Substitutions in a minibinder directed at a DinB family protein

The target is a DinB family protein from Flavobacteriaceae.

Target sequence: MEKLFDLILKNRSILHNHLQNTPKEKLFEIPKGFNNNIWWNIAHIVVSEQLLIYGLSGQPLVAPQDLVEKYRKGTKPNGVPSDAEIELVSELMFSLPKKTAEDYKAGVFDSFKPYATSLKIELNSVEDAIAYDLLHEGIHLGTITALKKVLERNS

Starting binder sequence: SSSSSDDDLLKLLEAMALFFELFEKLSDEDQEGFLRALQRIMNGEDDDDDDFFDEDASSSSSSSSMSPEARRALAAFLRSPREAMDAISRSQ

All structures and binding effects described here are computed predictions, not experimental measurements.

Round 1 evaluates L78F, in the binder's third helix, and the result is predicted to bind more loosely than the starting design. L78 only grazes target L119. With phenylalanine, no reliable complex is obtained, so contacts cannot explain the loss.

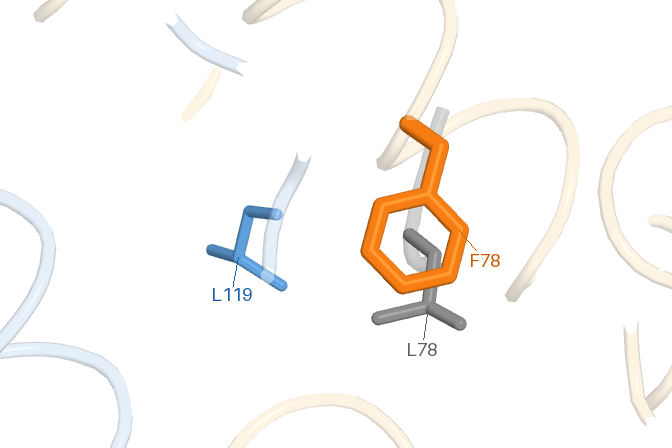
L78F beside target L119, with the old side chain gray, the new one orange and target residues blue. The close-ups each come from a single predicted structure, whose polar contacts are dashed; a bond that most other predictions lack is treated as absent in the text.

Round 2 models R36K and Q39N, in the second helix, which together appear to leave predicted binding unaffected. Lysine lies against target G33 and F34 as arginine does. The shorter N39 gives up the hydrogen bond to target N36, suggesting that this bond is dispensable. Neither substitution is kept.

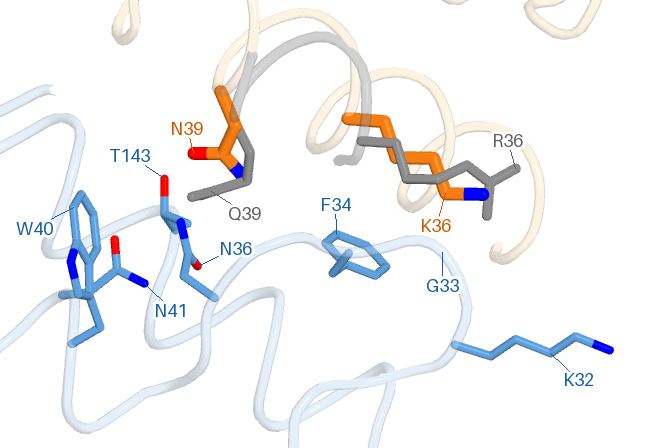
R36K and Q39N near target G33, F34, N36 and T143.

If P81I is introduced into the third helix in round 3, binding is predicted to improve. Both residues rest on target L135. Isoleucine probably offers this hydrophobic patch more surface, and it restores a backbone NH to the helix. P81I is carried forward.

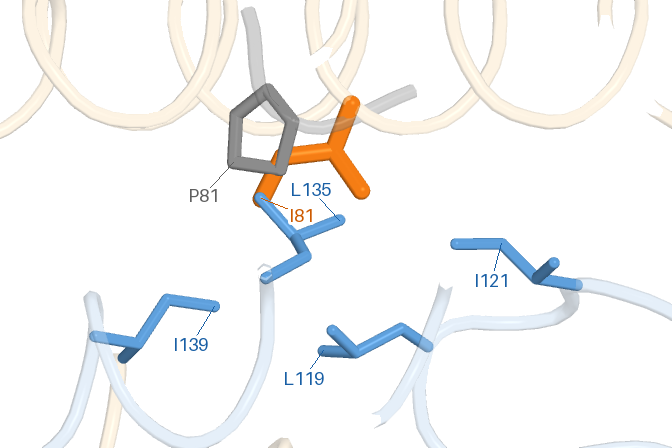
P81I among target L119, I121, L135 and I139.

In the S89K variant of round 4, predicted recognition of the target is improved over the best design so far. Serine, late in the third helix, hydrogen-bonds to target D128. Lysine lies along D128 and reaches the backbone of target E122 with a hydrogen bond. Length and positive charge plausibly suit this acidic region, and S89K is kept.

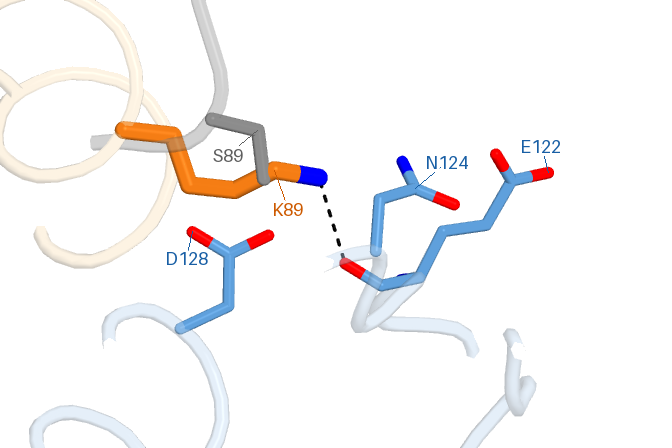
S89K with target E122, N124 and D128.

Given Q39R, the round 5 variant is expected to fall short of the best design so far. Glutamine hydrogen-bonds to target N36 and packs against target T143, whereas arginine rests on target N35 and N36. Binder L35 also loses target T143 and L147, so the large charged group may disturb neighboring packing. Q39 stays.

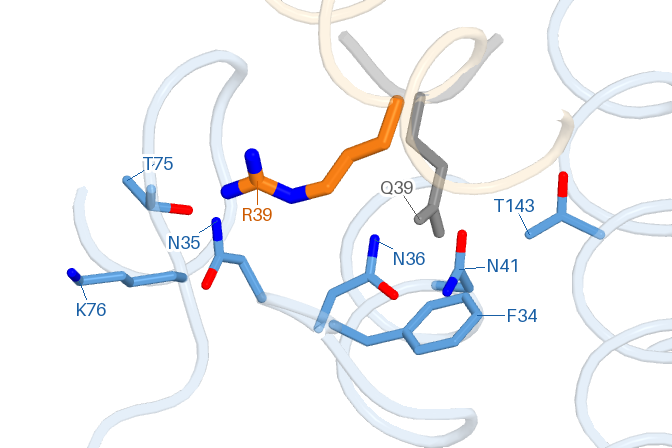
Q39R near target F34, N35, N36 and T143.

Round 6 evaluates L78D, and the result is a much looser predicted binder. Aspartate loses the faint contact with target L119, while binder R82 shifts from target I121 to the backbone of target L119 and K120. Since phenylalanine also fares poorly, leucine's size and nonpolar character may both matter, perhaps to the binder's own fold. It is retained.

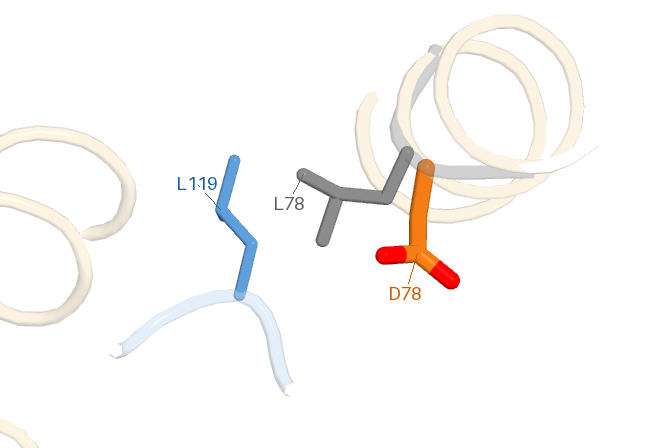
L78D beside target L119.

Round 7 models Q92D, at the binder's C-terminus, and it appears not to affect predicted binding. Glutamine touches target E127, while aspartate finds no lasting partner. That contact seems to contribute little, and the substitution is not adopted.

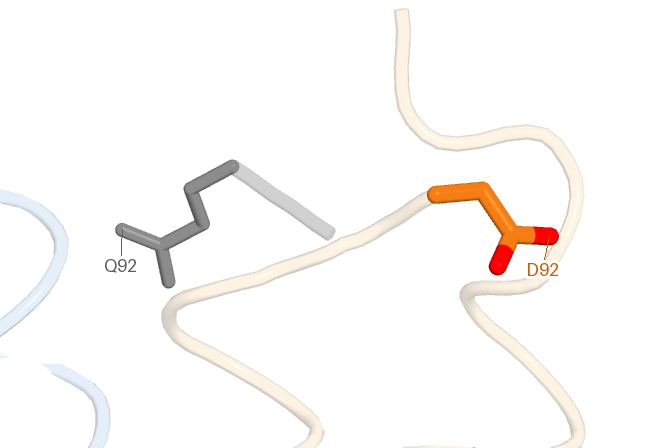
Q92D, with the old binder laid onto the new pose and no target residue close enough to draw.

If K89R is introduced in round 8, binding is expected to stay about the same. Arginine preserves the hydrogen bond to the target E122 backbone and forms a salt bridge with target D128. Either long, basic side chain apparently serves, and lysine remains.

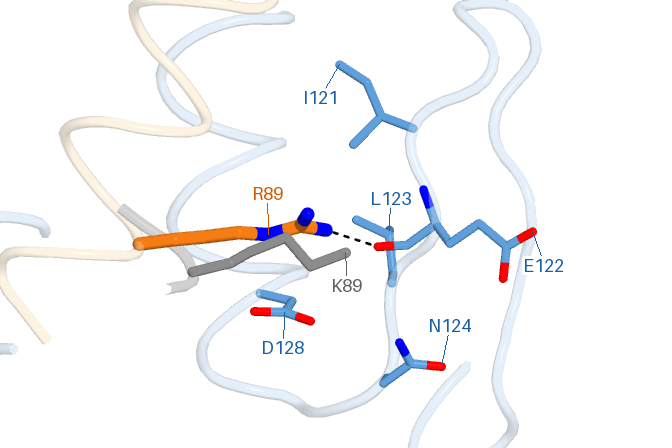
K89R with target E122 and D128.

In the round 9 variant, carrying S5P, L12M, L35M and R82E, predicted recognition is far poorer than in the best design so far. Beforehand, S5 and L12 in the first helix respectively brush target K3 and pack on target L135. Binder L35 sits among target F34, T143, A146 and L147, and binder R82 rests on target I121. The variant yields no dependable complex, so no single cause can be assigned. All four are discarded.

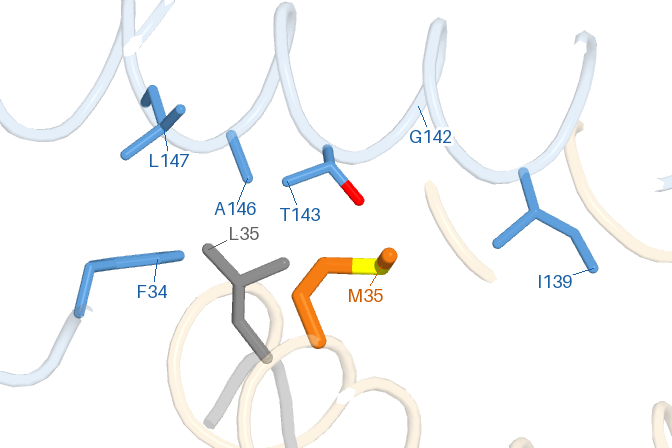
L35M among target F34, T143, A146 and L147.

Given L35Y and R36Y, the round 10 variant is expected to fall well short of the best design so far. Y35 reaches target G142 but loses target L147, and Y36 meets target G33 instead of F34. Binder F20 loses target G142, and binder Q31 loses its hydrogen bond to target R153. The rings may be too bulky for this site, though their effects cannot be separated. Neither is kept.

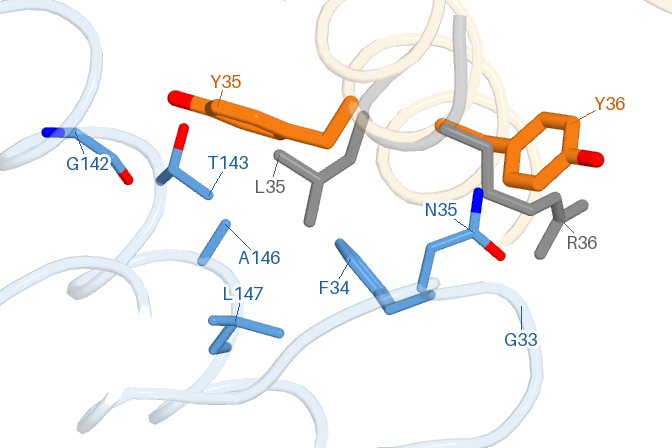
L35Y and R36Y near target G33, F34, G142, A146 and L147.

Round 11 evaluates M16N, in the first helix, and the result is a tighter predicted binder. Methionine only skims target L134, L135 and G138, whereas asparagine settles against L135 and G138. Glycine leaves the target backbone exposed, which may suit a short amide. Binder F19 also gains contact with target A146. M16N is carried forward.

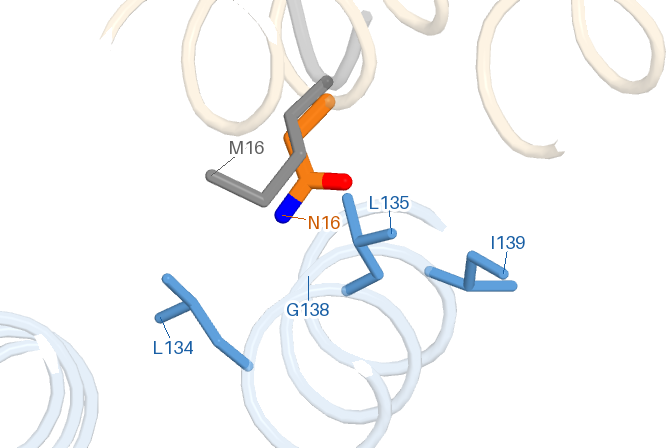
M16N with target L134, L135 and G138.

Round 12 models L9I, Q39M, F53V and S59P, which together appear to enhance predicted binding. I9 keeps leucine's contacts with target K3 and L4, and the loop residues V53 and P59 have no steady target partner. M39 trades the hydrogen bond to target N36 for packing on target F34 and L147, while still touching T143. A flexible, uncharged chain may fit here better than arginine, but the gain belongs to the set. All four are kept.

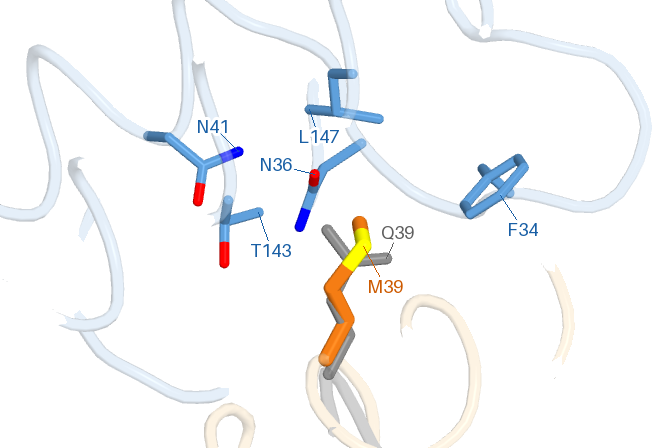
Q39M among target F34, N36, T143 and L147.

If F20Y and F77Y are introduced in round 13, binding is predicted to improve. Y20 retains the packing on target G142 and T145 and adds a hydrogen bond to the G142 backbone. Y77, in the third helix, rests on target I139 as phenylalanine does. Binder N16 moves its hydrogen bond from the backbone of target L135 to that of L134. The Y20 hydroxyl is a plausible contributor, although it is not tested alone. Both are carried forward.

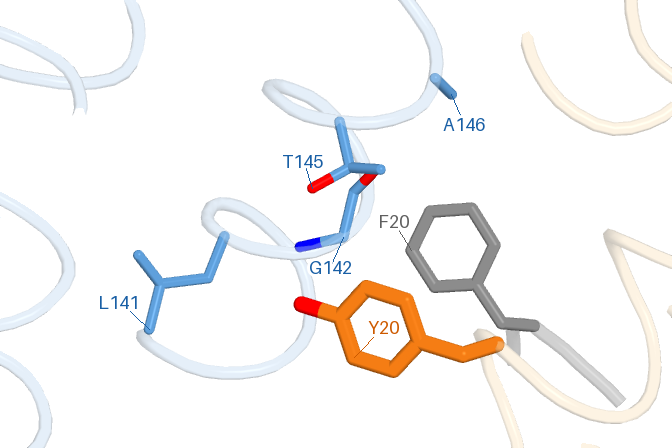
F20Y against target G142 and T145.

In the D28P variant of round 14, predicted recognition matches that of the best design so far. Proline, early in the second helix, still touches target R153 but cannot form aspartate's salt bridge. That pairing may be worth little, or proline may compensate by rigidifying the start of the helix. D28 stays.

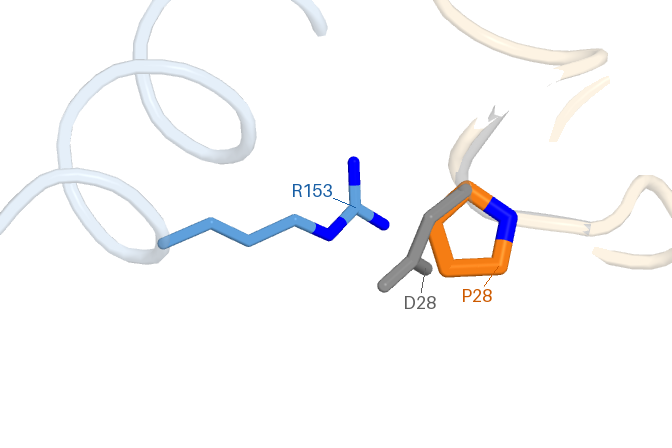
D28P beside target R153.

Given M42D, the round 15 variant is expected to equal the best design so far. This second-helix position keeps its backbone hydrogen bond to target S118 and exchanges packing on target L119 and I139 for a hydrogen bond to target H140. The polar gain seems to offset the hydrophobic loss, and methionine remains.

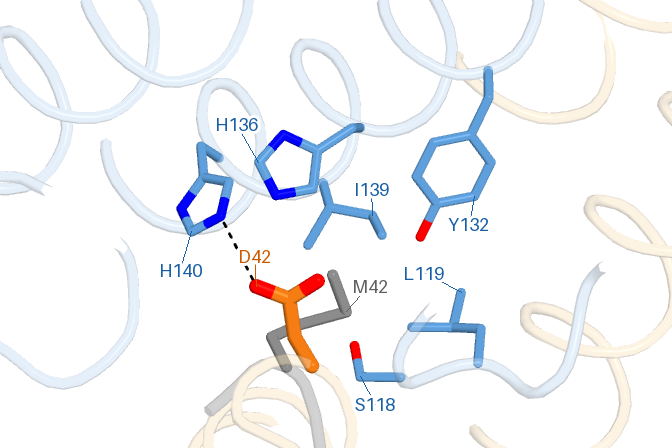
M42D near target S118, L119, I139 and H140.

Round 16 evaluates F19Q, D28E, G44S and I81M, and the result is a looser predicted binder. Q19 stays on target G142 and adds a hydrogen bond to the target I139 backbone. E28 preserves the salt bridge with target R153, the loop residue S44 remains marginal, and M81 keeps isoleucine's contacts with target L119, L135 and I139. However, binder L12, M39 and Y77 lose target L134, L147 and I139, respectively. Weakened packing may outweigh the polar gains, and the set is rejected.

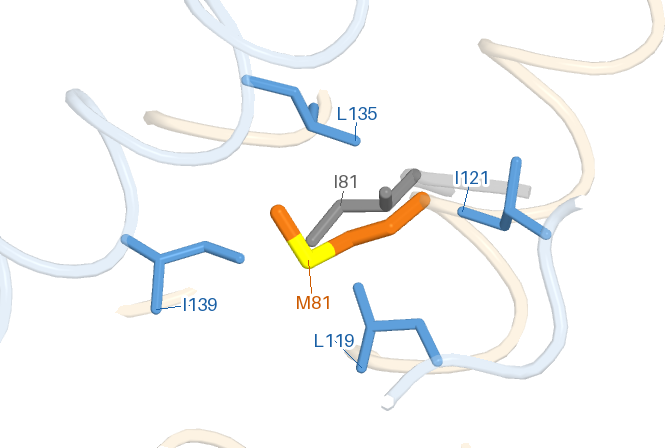
I81M among target L119, L135 and I139.

Round 17 models F19T, D28I, M85K and Q92I, which together appear to impair predicted binding severely. T19 still touches target G142, and I28 forfeits the salt bridge with target R153. K85, in the third helix, gains a salt bridge with target D128 and a hydrogen bond to the target E122 backbone, but loses methionine's packing on target A131 and Y132. I92 exchanges hydrogen bonds to target S125 and D128 for packing on target M1, L4 and E127. Binder N16 and Y20 also lose their hydrogen bonds to the target backbone. Charge in a largely nonpolar site is one possible cause, though not isolated. None is kept.

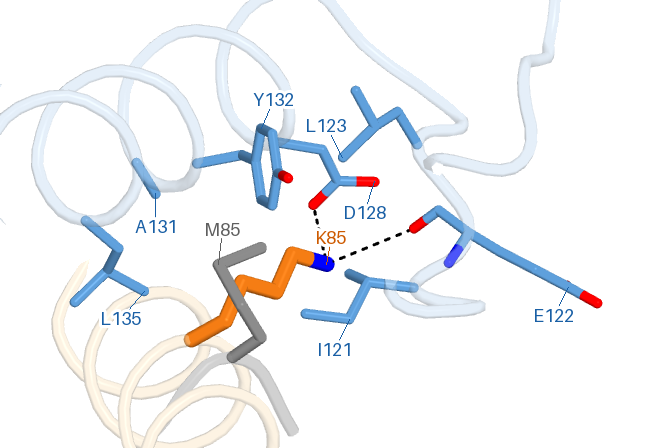
M85K with target I121, E122, D128, A131 and Y132.

The best design overall is that of round 13, carrying L9I, M16N, F20Y, Q39M, F53V, S59P, F77Y, P81I and S89K. It has a confidently modeled interface and is predicted to bind far better than the starting design.

Final binder sequence: SSSSSDDDILKLLEANALFYELFEKLSDEDQEGFLRALMRIMNGEDDDDDDFVDEDASPSSSSSSMSPEARRALAAYLRSIREAMDAIKRSQ

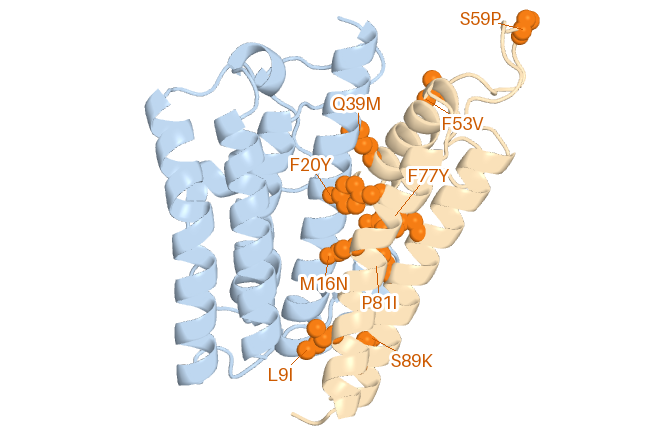
The final complex, with the target pale blue, the binder pale orange and side chains that differ from the start as orange spheres.

Overall, the predictions favor hydrophobic packing supplemented by hydrogen bonds to the target backbone. Binder L12, Y77, L78, I81 and M85 cover the patch around target L119, I121, L135 and I139, while binder L35 and M39 pack on target F34 and L147. Beside target G138 and G142, the favored designs carry a short amide at binder position 16 and tyrosine at 20. Position 89 suits lysine or arginine reaching target E122 and D128. The evidence is clearest for positions 16, 81 and 89, each improved by a single substitution, whereas 28, 42 and 92 tolerate the single changes tried.

The predictions argue against phenylalanine or aspartate at binder position 78 and arginine at 39. Less certainly, because these occur only in combinations, they disfavor paired tyrosines at 35 and 36, lysine at 85 and loss of the aromatic ring at 19.